Our target is a DUF1905 domain-containing protein from Alphaproteobacteria: MTGTYRFASTIWRYPGEAAWRFVTLPEPISREIQLFHPRRAGFGSVKVTAAIGGSEWRTSLFPDKKTGRYLLPIKADVRKKEHLEDGAELEVSLVVPCD

Our starting binder is this nanobody: QVQLQESGGGLVQAGGSLRLSCAASGNISNIIAEGWYRQAPGKERELVASILLPGLTNYADSVKGRFTISRDNAKNTVYLQMNSLKPEDTAVYYCAAEGYREDSSGDPVFTNPTYWGQGTQVTVSS

Computed backbone of the complex, before any changes:
Amino acid sequence: MTGTYRFASTIWRYPGEAAWRFVTLPEPISREIQLFHPRRAGFGSVKVTAAIGGSEWRTSLFPDKKTGRYLLPIKADVRKKEHLEDGAELEVSLVVPCD
Amino acid sequence: QVQLQESGGGLVQAGGSLRLSCAASGNISNIIAEGWYRQAPGKERELVASILLPGLTNYADSVKGRFTISRDNAKNTVYLQMNSLKPEDTAVYYCAAEGYREDSSGDPVFTNPTYWGQGTQVTVSS
Repeated sequence: MTGTYRFASTIWRYPGEAAWRFVTLPEPISREIQLFHPRRAGFGSVKVTAAIGGSEWRTSLFPDKKTGRYLLPIKADVRKKEHLEDGAELEVSLVVPCD
Repeated sequence: QVQLQESGGGLVQAGGSLRLSCAASGNISNIIAEGWYRQAPGKERELVASILLPGLTNYADSVKGRFTISRDNAKNTVYLQMNSLKPEDTAVYYCAAEGYREDSSGDPVFTNPTYWGQGTQVTVSS
């Protein structure tokens, strides 16, 4: 069953040597993904297609089991094209494929 | 390319503790996730604990509250502190890391465990 999700969230910077950025999915959306999309890749990740503004790309959600929420990495060229700075609020669309 | 070197395995009595270490070397800037799998005789390899970024940890239900994964970024080393060990924790423990590469368009490419250590035996006697 293919899932389509839309939500607002805030971009944050991963502390450390890598300059990765993430958004955290809302808990209700994370719970639906856990329940209806049981297929997992390495380390419990979930493959998705993400869209922000005019950008669309394939990536993975990574679980944070302490909070019950997933993290979505936001790659550097999307941040540049969409002018996303740390702390920016943005709307995210996700497609979680059935198979 | 990344190399993973495990250490810290051994024989321990039930209720005891061990600390496993996994030192990473090579092109480590391309790693997004690290963790520990284990494989007991006659069983499938299972994920025990993972760390995606400092402070973002996940555990198998069977080890929650007993095992703790952590990372020392300065040493590029991941640790698994195993407390209150049980005979059913007996297994070969493998360190694993998943690479995060960007293709020519900047898209992340994830592969199933990109790098594996050679394994370290943990034996818990009753």

The site we will be looking at combines strands and loops. The target's strands supply Phe22, Phe62, Leu71 and Pro73, along with the charged Arg58 and Asp64. Its loops add Tyr14, Trp20, Gly42, Phe43, Lys65 and Lys75, and a helix brings in Asp77. Numbering runs sequentially along each chain, without an antibody scheme.

Every structure and outcome here is a prediction, untested by experiment. Each variant is built on the best design so far, which we call the parent, and compared with it. Our first parent cannot be placed on the target with confidence.

## Variant 1: positions 53 and 98

Leu53→Val/Glu98→Thr is predicted to be unfavorable for binding. We shorten a hydrophobic side chain in CDR2 and remove a negative charge from CDR3. Neither design has a reliable pose, so contacts cannot tell us why.

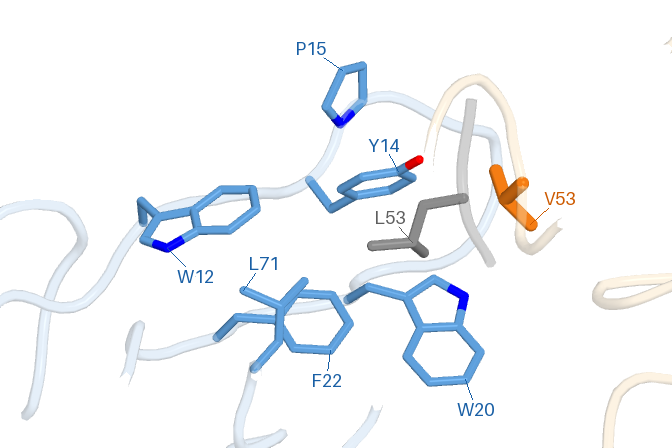
Leu53→Val, with the old side chain gray, the new one orange, and target residues including Tyr14, Trp20 and Phe22 blue. In every panel, a dashed line is a polar contact in that particular model; the description keeps to bonds found in a majority of the models.

## Variant 2: positions 31 and 54

With Ile31→Glu/Pro54→Val in place, predicted binding is weaker than for the parent. CDR1 acquires a charge and CDR2 loses a backbone restraint, but the placement remains too uncertain to blame either.

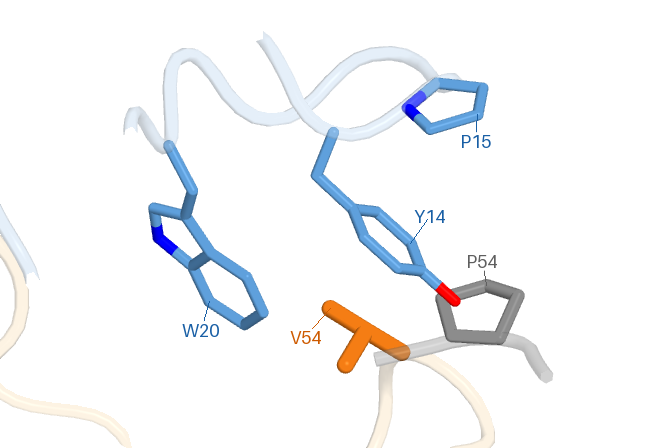
Pro54→Val with target Tyr14, Pro15 and Trp20.

## Variant 3: positions 53 and 56

Leu53→Phe/Leu56→Ala is expected to make the nanobody a less potent binder. One CDR2 leucine becomes aromatic and the other shrinks to a methyl group. Again we have no trustworthy interface to interpret.

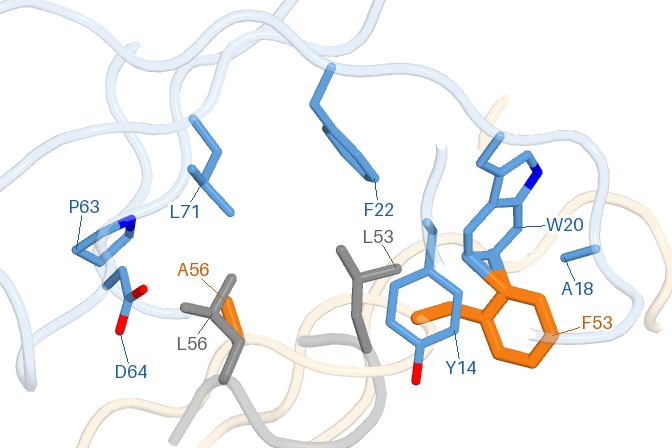
Leu53→Phe/Leu56→Ala with target residues including Tyr14, Trp20, Asp64 and Leu71.

## Variant 4: positions 50 and 100

Ser50→Ile/Tyr100→Val is classed, in the prediction, as affinity-reducing. It adds bulk to CDR2 and takes a ring out of CDR3. The pose is still unresolved, as is the reason, and we keep the starting design.

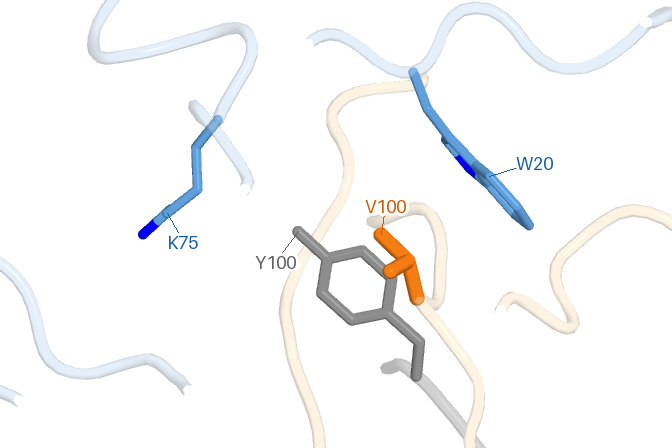
Tyr100→Val with target Trp20 and Lys75.

## Variant 5: positions 105 and 108

Under Ser105→Phe/Pro108→Asn, computed affinity hardly moves. We do now have a pose to look at. In CDR3, Phe105 rests against target Trp20 and Pro73, while Asn108 just grazes target Lys47 and Ser60. A phenyl ring is a natural partner for tryptophan and proline, yet the pair of edits brings no clear advantage, and we leave it behind.

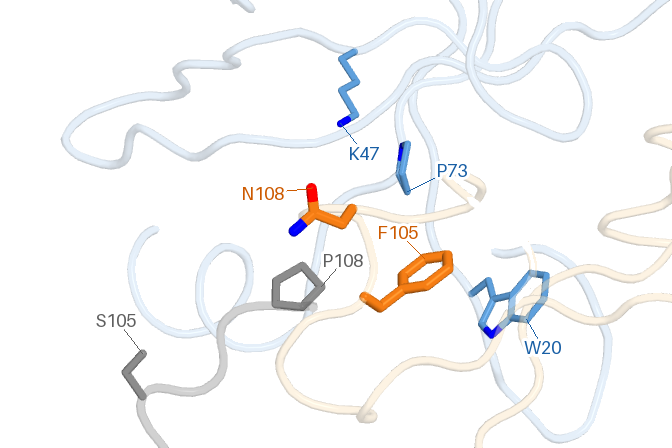
Ser105→Phe/Pro108→Asn with target Trp20, Lys47 and Pro73, the old binder laid onto the new pose.

## Variant 6: positions 53 and 108

Leu53→Val/Pro108→His is modelled as favorable for binding. Where the parent has no settled position, this variant sets Val53 against target Tyr14 and Trp20, and His108 against target Lys75. Valine offers a compact nonpolar surface to the two rings. Replacing proline frees the CDR3 backbone and restores an amide hydrogen, which may help that loop fit. We cannot divide the credit from this comparison, and both edits go into the new parent.

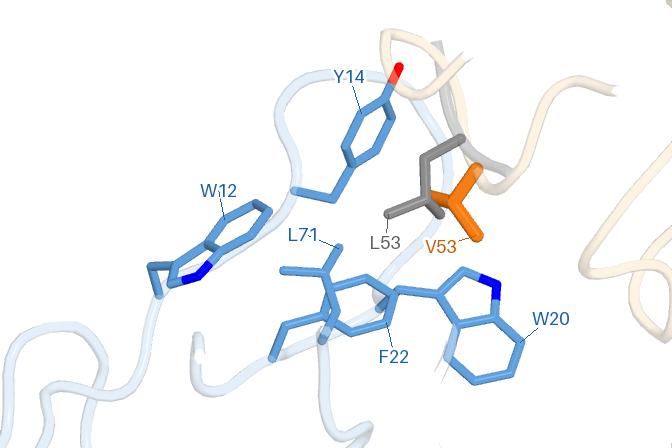
Leu53→Val with target Trp12, Tyr14, Trp20, Phe22 and Leu71.

## Variant 7: positions 53 and 112

With Val53→Leu/Asn112→Asp in place, predicted binding is about the same as for the parent. The restored leucine keeps target Tyr14 and Trp20 and reaches Phe22 as well. Meanwhile Asp112 has no stable partner, where Asn112 hydrogen-bonds to the backbone of target Gly42.

A gain and a loss may be cancelling. Because the pose survives with leucine back, we might also suspect that His108 matters more than Val53. The parent stays.

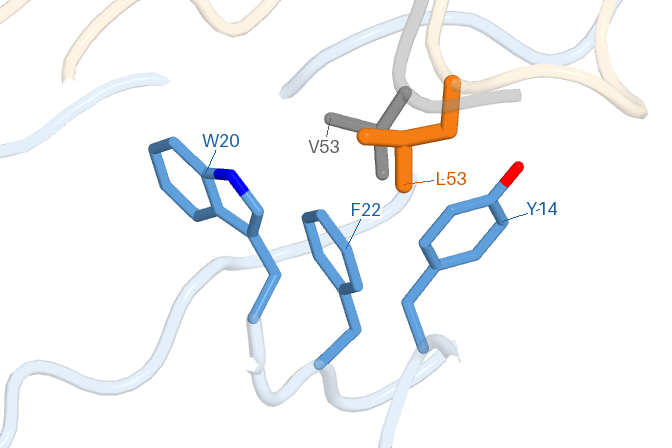
Val53→Leu with target Tyr14, Trp20 and Phe22.

## Variant 8: positions 32 and 56

Ile32→Pro/Leu56→Pro is expected to leave the binder less potent. In the parent, Ile32 of CDR1 lies against target Trp20 and Phe62, and Leu56 of CDR2 against target Asp64 and Leu71. With the prolines, we lose any dependable pose. Proline restricts the backbone and has less reach, so either edit could disturb a loop that carries contacts.

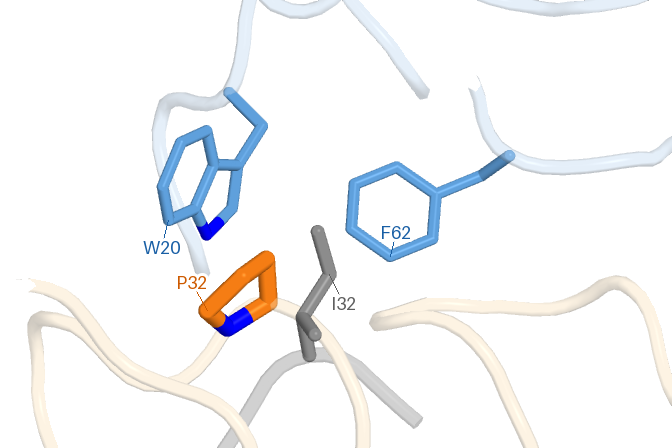
Ile32→Pro with target Trp20 and Phe62.

## Variant 9: positions 33 and 105

Ala33→Ile/Ser105→Arg is predicted to be strongly affinity-enhancing. In CDR1, Ala33 touches only target Phe43, whereas Ile33 spans both Phe43 and Phe62. Elsewhere, binder Leu52 picks up target Phe22, and the backbone of binder Tyr59 gains a hydrogen bond to target Lys65.

The charges look less helpful. Ser105 has no lasting contact, and its replacement, Arg105, sits near another positive residue, target Arg58. Binder Glu102 also comes near the negative target Asp77. Fuller packing against the phenylalanines is therefore a plausible explanation, although Ile33 is never tested alone. We carry both edits forward.

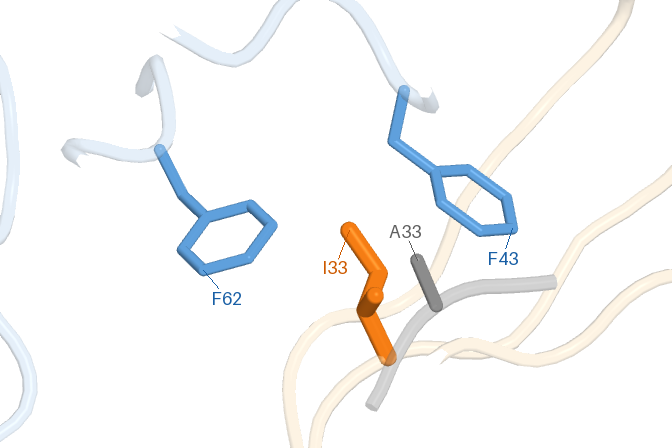
Ala33→Ile with target Phe43 and Phe62.

## Variant 10: positions 56 and 107

Under Leu56→Val/Asp107→Asn, computed affinity moves upward. Val56 keeps target Asp64 and Leu71 but no longer reaches Tyr14. Asp107 forms a salt bridge with target Arg58; Asn107 still leans on that arginine, but hydrogen-bonds to its backbone instead. Binder Arg105 is no longer close to target Arg58, and binder Val53 lets go of target Trp20.

Notice that we give up a salt bridge and still come out ahead. Exposed charge pairs often contribute little, and the backbone bond and reduced repulsion may more than compensate. This variant, with both edits, becomes the parent.

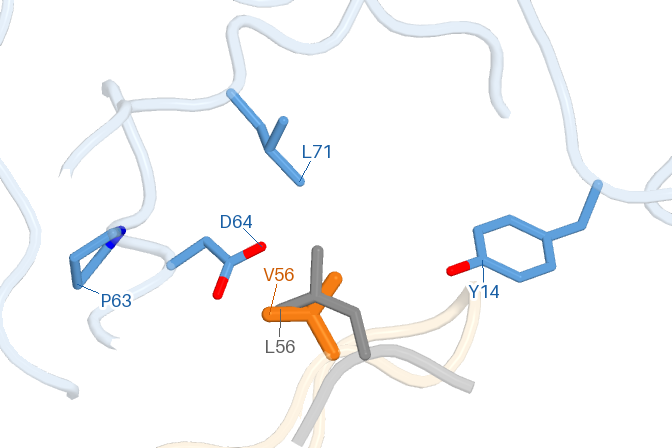
Leu56→Val with target Tyr14, Pro63, Asp64 and Leu71.

## Variant 11: positions 52 and 54

Leu52→Phe/Pro54→Ile is modelled as highly unfavorable for binding. Phe52 meets the same target residues as the leucine, Phe22, Phe62 and Leu71, and Ile54 adds target Phe22 to the proline's contact with Tyr14.

Around them, things shift. Binder Tyr37 moves its hydrogen bond from the backbone of target Phe43 to that of Gly42. Binder Asn58 loses its bond to the backbone of target Pro63 and gains one to Lys65. Binder Val56 loses target Asp64, while binder Val53 regains target Trp20. One reading is that the larger ring crowds a space that leucine already fills.

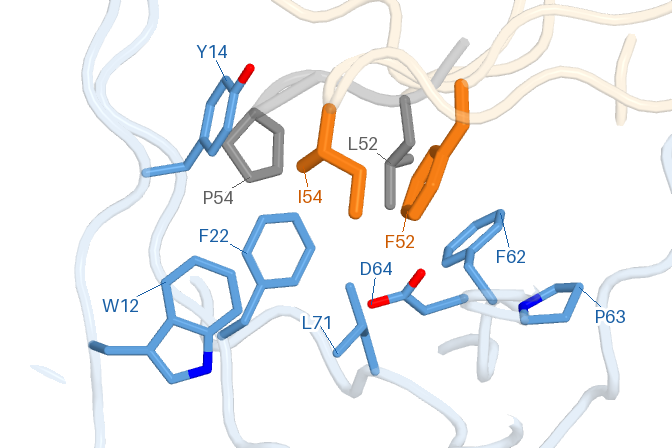
Leu52→Phe/Pro54→Ile with target residues including Tyr14, Phe22, Phe62 and Leu71.

## Variant 12: positions 32 and 54

With Ile32→Leu/Pro54→Ile in place, predicted binding is weaker than for the parent. Leu32 keeps target Trp20 and Phe62 but trades Pro73 for Phe22. Ile54 extends beyond target Tyr14 to Trp12 and Phe22. Leucine and isoleucine are the same size, so if position 32 is responsible, the likely issue is where the side chain branches.

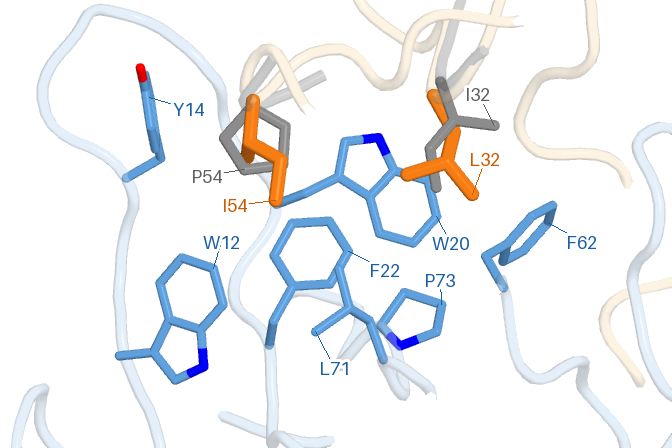
Ile32→Leu/Pro54→Ile with target residues including Tyr14, Trp20, Phe22, Phe62 and Pro73.

## Variant 13: positions 54 and 99

Pro54→Ile/Gly99→Leu is expected to leave the binder about as potent as the parent. Ile54 again adds target Trp12 and Phe22, while neither glycine nor leucine at 99 engages the target consistently. Binder Ile32, Val53 and Tyr100 gain target Phe22, Trp20 and Pro73, respectively, and binder Pro113 loses target Phe43.

The extra packing brings no net benefit, so we keep the parent. Still, Ile54 appears tolerable here, which casts suspicion on its companions in the previous two variants.

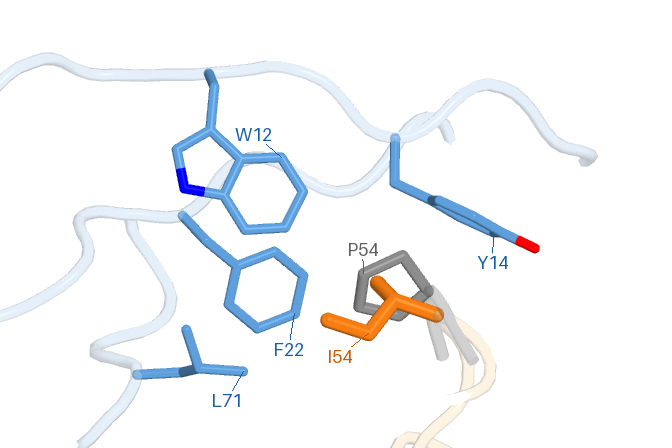
Pro54→Ile with target Trp12, Tyr14, Phe22 and Leu71.

## Variant 14: positions 98 and 102

Glu98→Thr/Glu102→Arg is classed as sharply affinity-reducing in the prediction. In the parent's CDR3, Glu98 rests on target Phe43, and Glu102 lies along target Lys75 and forms a salt bridge with it, despite nearby target Asp77. The variant can no longer be placed reliably. Reversing a charge beside that lysine is a plausible cause, but Thr98 also appears in our first, weaker variant and may share the blame.

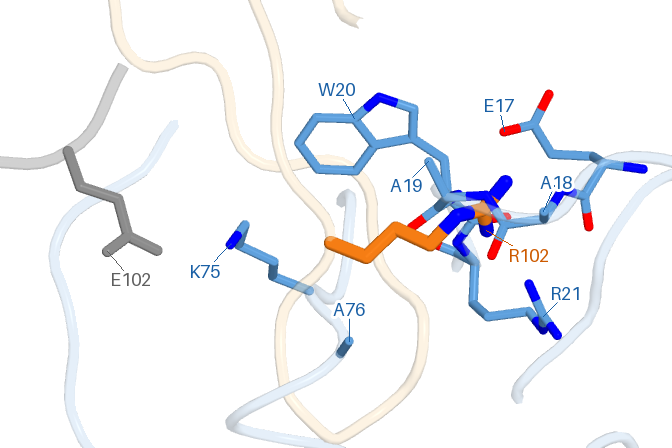
Glu102→Arg with target residues including Glu17, Trp20, Arg21 and Lys75, the variant laid onto the parent's pose.

## Variant 15: positions 102 and 108

Under Glu102→Arg/His108→Arg, computed affinity falls steeply. Neither arginine finds a lasting partner. We lose the salt bridge to target Lys75, and also the backbone-to-backbone hydrogen bond that His108 makes with target Arg58 in the current parent. Binder Tyr37 switches its bond from target Phe43 to Gly42, and binder Phe110 gains target Pro73.

Arginine has the same backbone groups as histidine, so the lost bond suggests that the loop has moved, perhaps repelled by the target's positive charges.

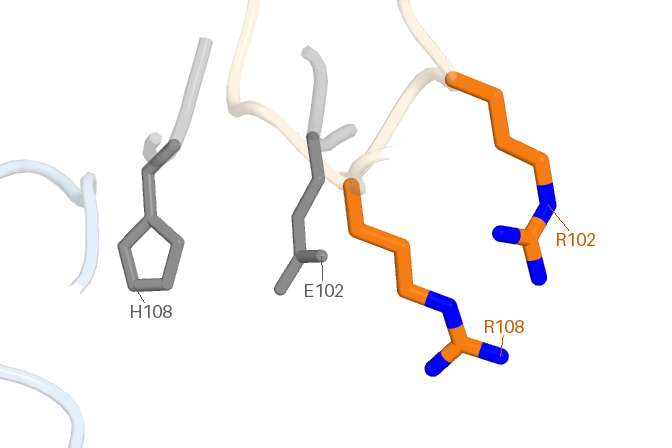
Glu102→Arg/His108→Arg, the old binder laid onto the new pose, with no target residue near enough to draw.

## Variant 16: positions 54 and 102

Pro54→Ile/Glu102→Arg is predicted to be unfavorable for binding. Ile54 once more spreads from target Tyr14 to Trp12 and Phe22, and binder Val53 and His108 pick up target Trp20 and Asp77, respectively. Arg102, however, gives up target Lys75 and finds nothing steady in return. Since Ile54 is tolerated alongside Leu99, the charge reversal is the likelier cost.

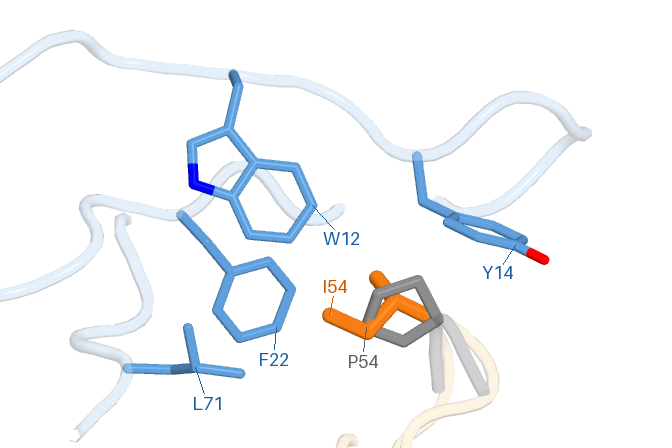
Pro54→Ile among target Trp12, Tyr14, Phe22 and Leu71.

## Variant 17: positions 54 and 110

With Pro54→Met/Phe110→Trp in place, predicted binding is far weaker than for the parent. Met54 keeps target Tyr14 and adds Trp12, Phe22 and Leu71. In CDR3, Trp110 sits on target Ser60 and Phe62, just as the phenylalanine does, and binder Ile32 and Val53 gain target Phe22 and Trp20, respectively. These contacts do not explain the drop, though the added bulk may fit poorly.

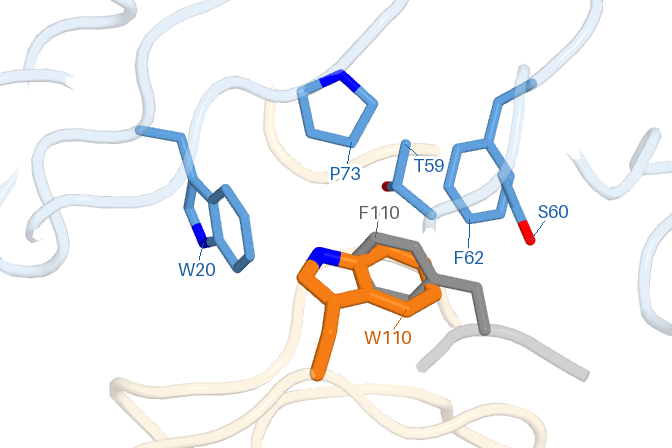
Phe110→Trp with target residues including Ser60, Phe62 and Pro73, the old binder laid onto the new pose.

## What this target wants

Our best design is variant 10, which carries Ala33→Ile/Leu53→Val/Leu56→Val/Ser105→Arg/Asp107→Asn/Pro108→His. It is predicted to bind far better than the start, with moderate confidence in the interface.

Here is its sequence: QVQLQESGGGLVQAGGSLRLSCAASGNISNIIIEGWYRQAPGKERELVASILVPGVTNYADSVKGRFTISRDNAKNTVYLQMNSLKPEDTAVYYCAAEGYREDSRGNHVFTNPTYWGQGTQVTVSS

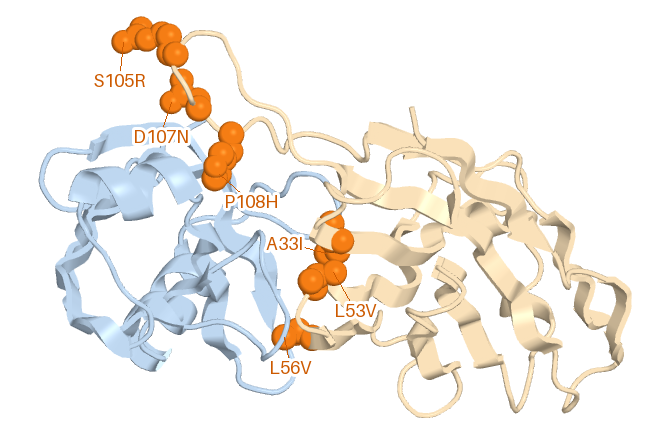
The whole final complex, with the target pale blue, the binder pale orange, and side chains that differ from the start as orange spheres.

The predictions favor branched aliphatic side chains against the target's aromatic surface. Binder Ile32 covers target Trp20, Phe62 and Pro73; binder Ile33 spans target Phe43 and Phe62; and binder Leu52 meets target Phe22, Phe62 and Leu71. A compact valine suffices at binder position 56, and binder Phe110 adds a ring against target Ser60 and Phe62. Target Phe43 is further enclosed by binder Ser50, Glu98 and Pro113, and by the framework's Tyr37 and Leu47.

Around that core, they favor hydrogen bonds to the target's backbone: from binder Tyr37 to target Phe43, binder Asn58 to target Pro63 and Lys65, and the backbone of binder Thr111 to target Gly42. The backbone of target Arg58 is held by the binder's neutral Asn107 and by the backbone of its His108. At binder position 102, they favor a negative charge facing target Lys75.

Because the edits come in pairs, what to avoid is an inference. The predictions disfavor variants with arginine at binder position 102 or 108, threonine at 98, proline at 32 or 56, leucine at 32, or larger aromatic side chains at 52 or 110. No variant that replaces binder Pro54 improves, even when it touches more of the target. On this surface, the predictions seem to favor a close fit over added bulk.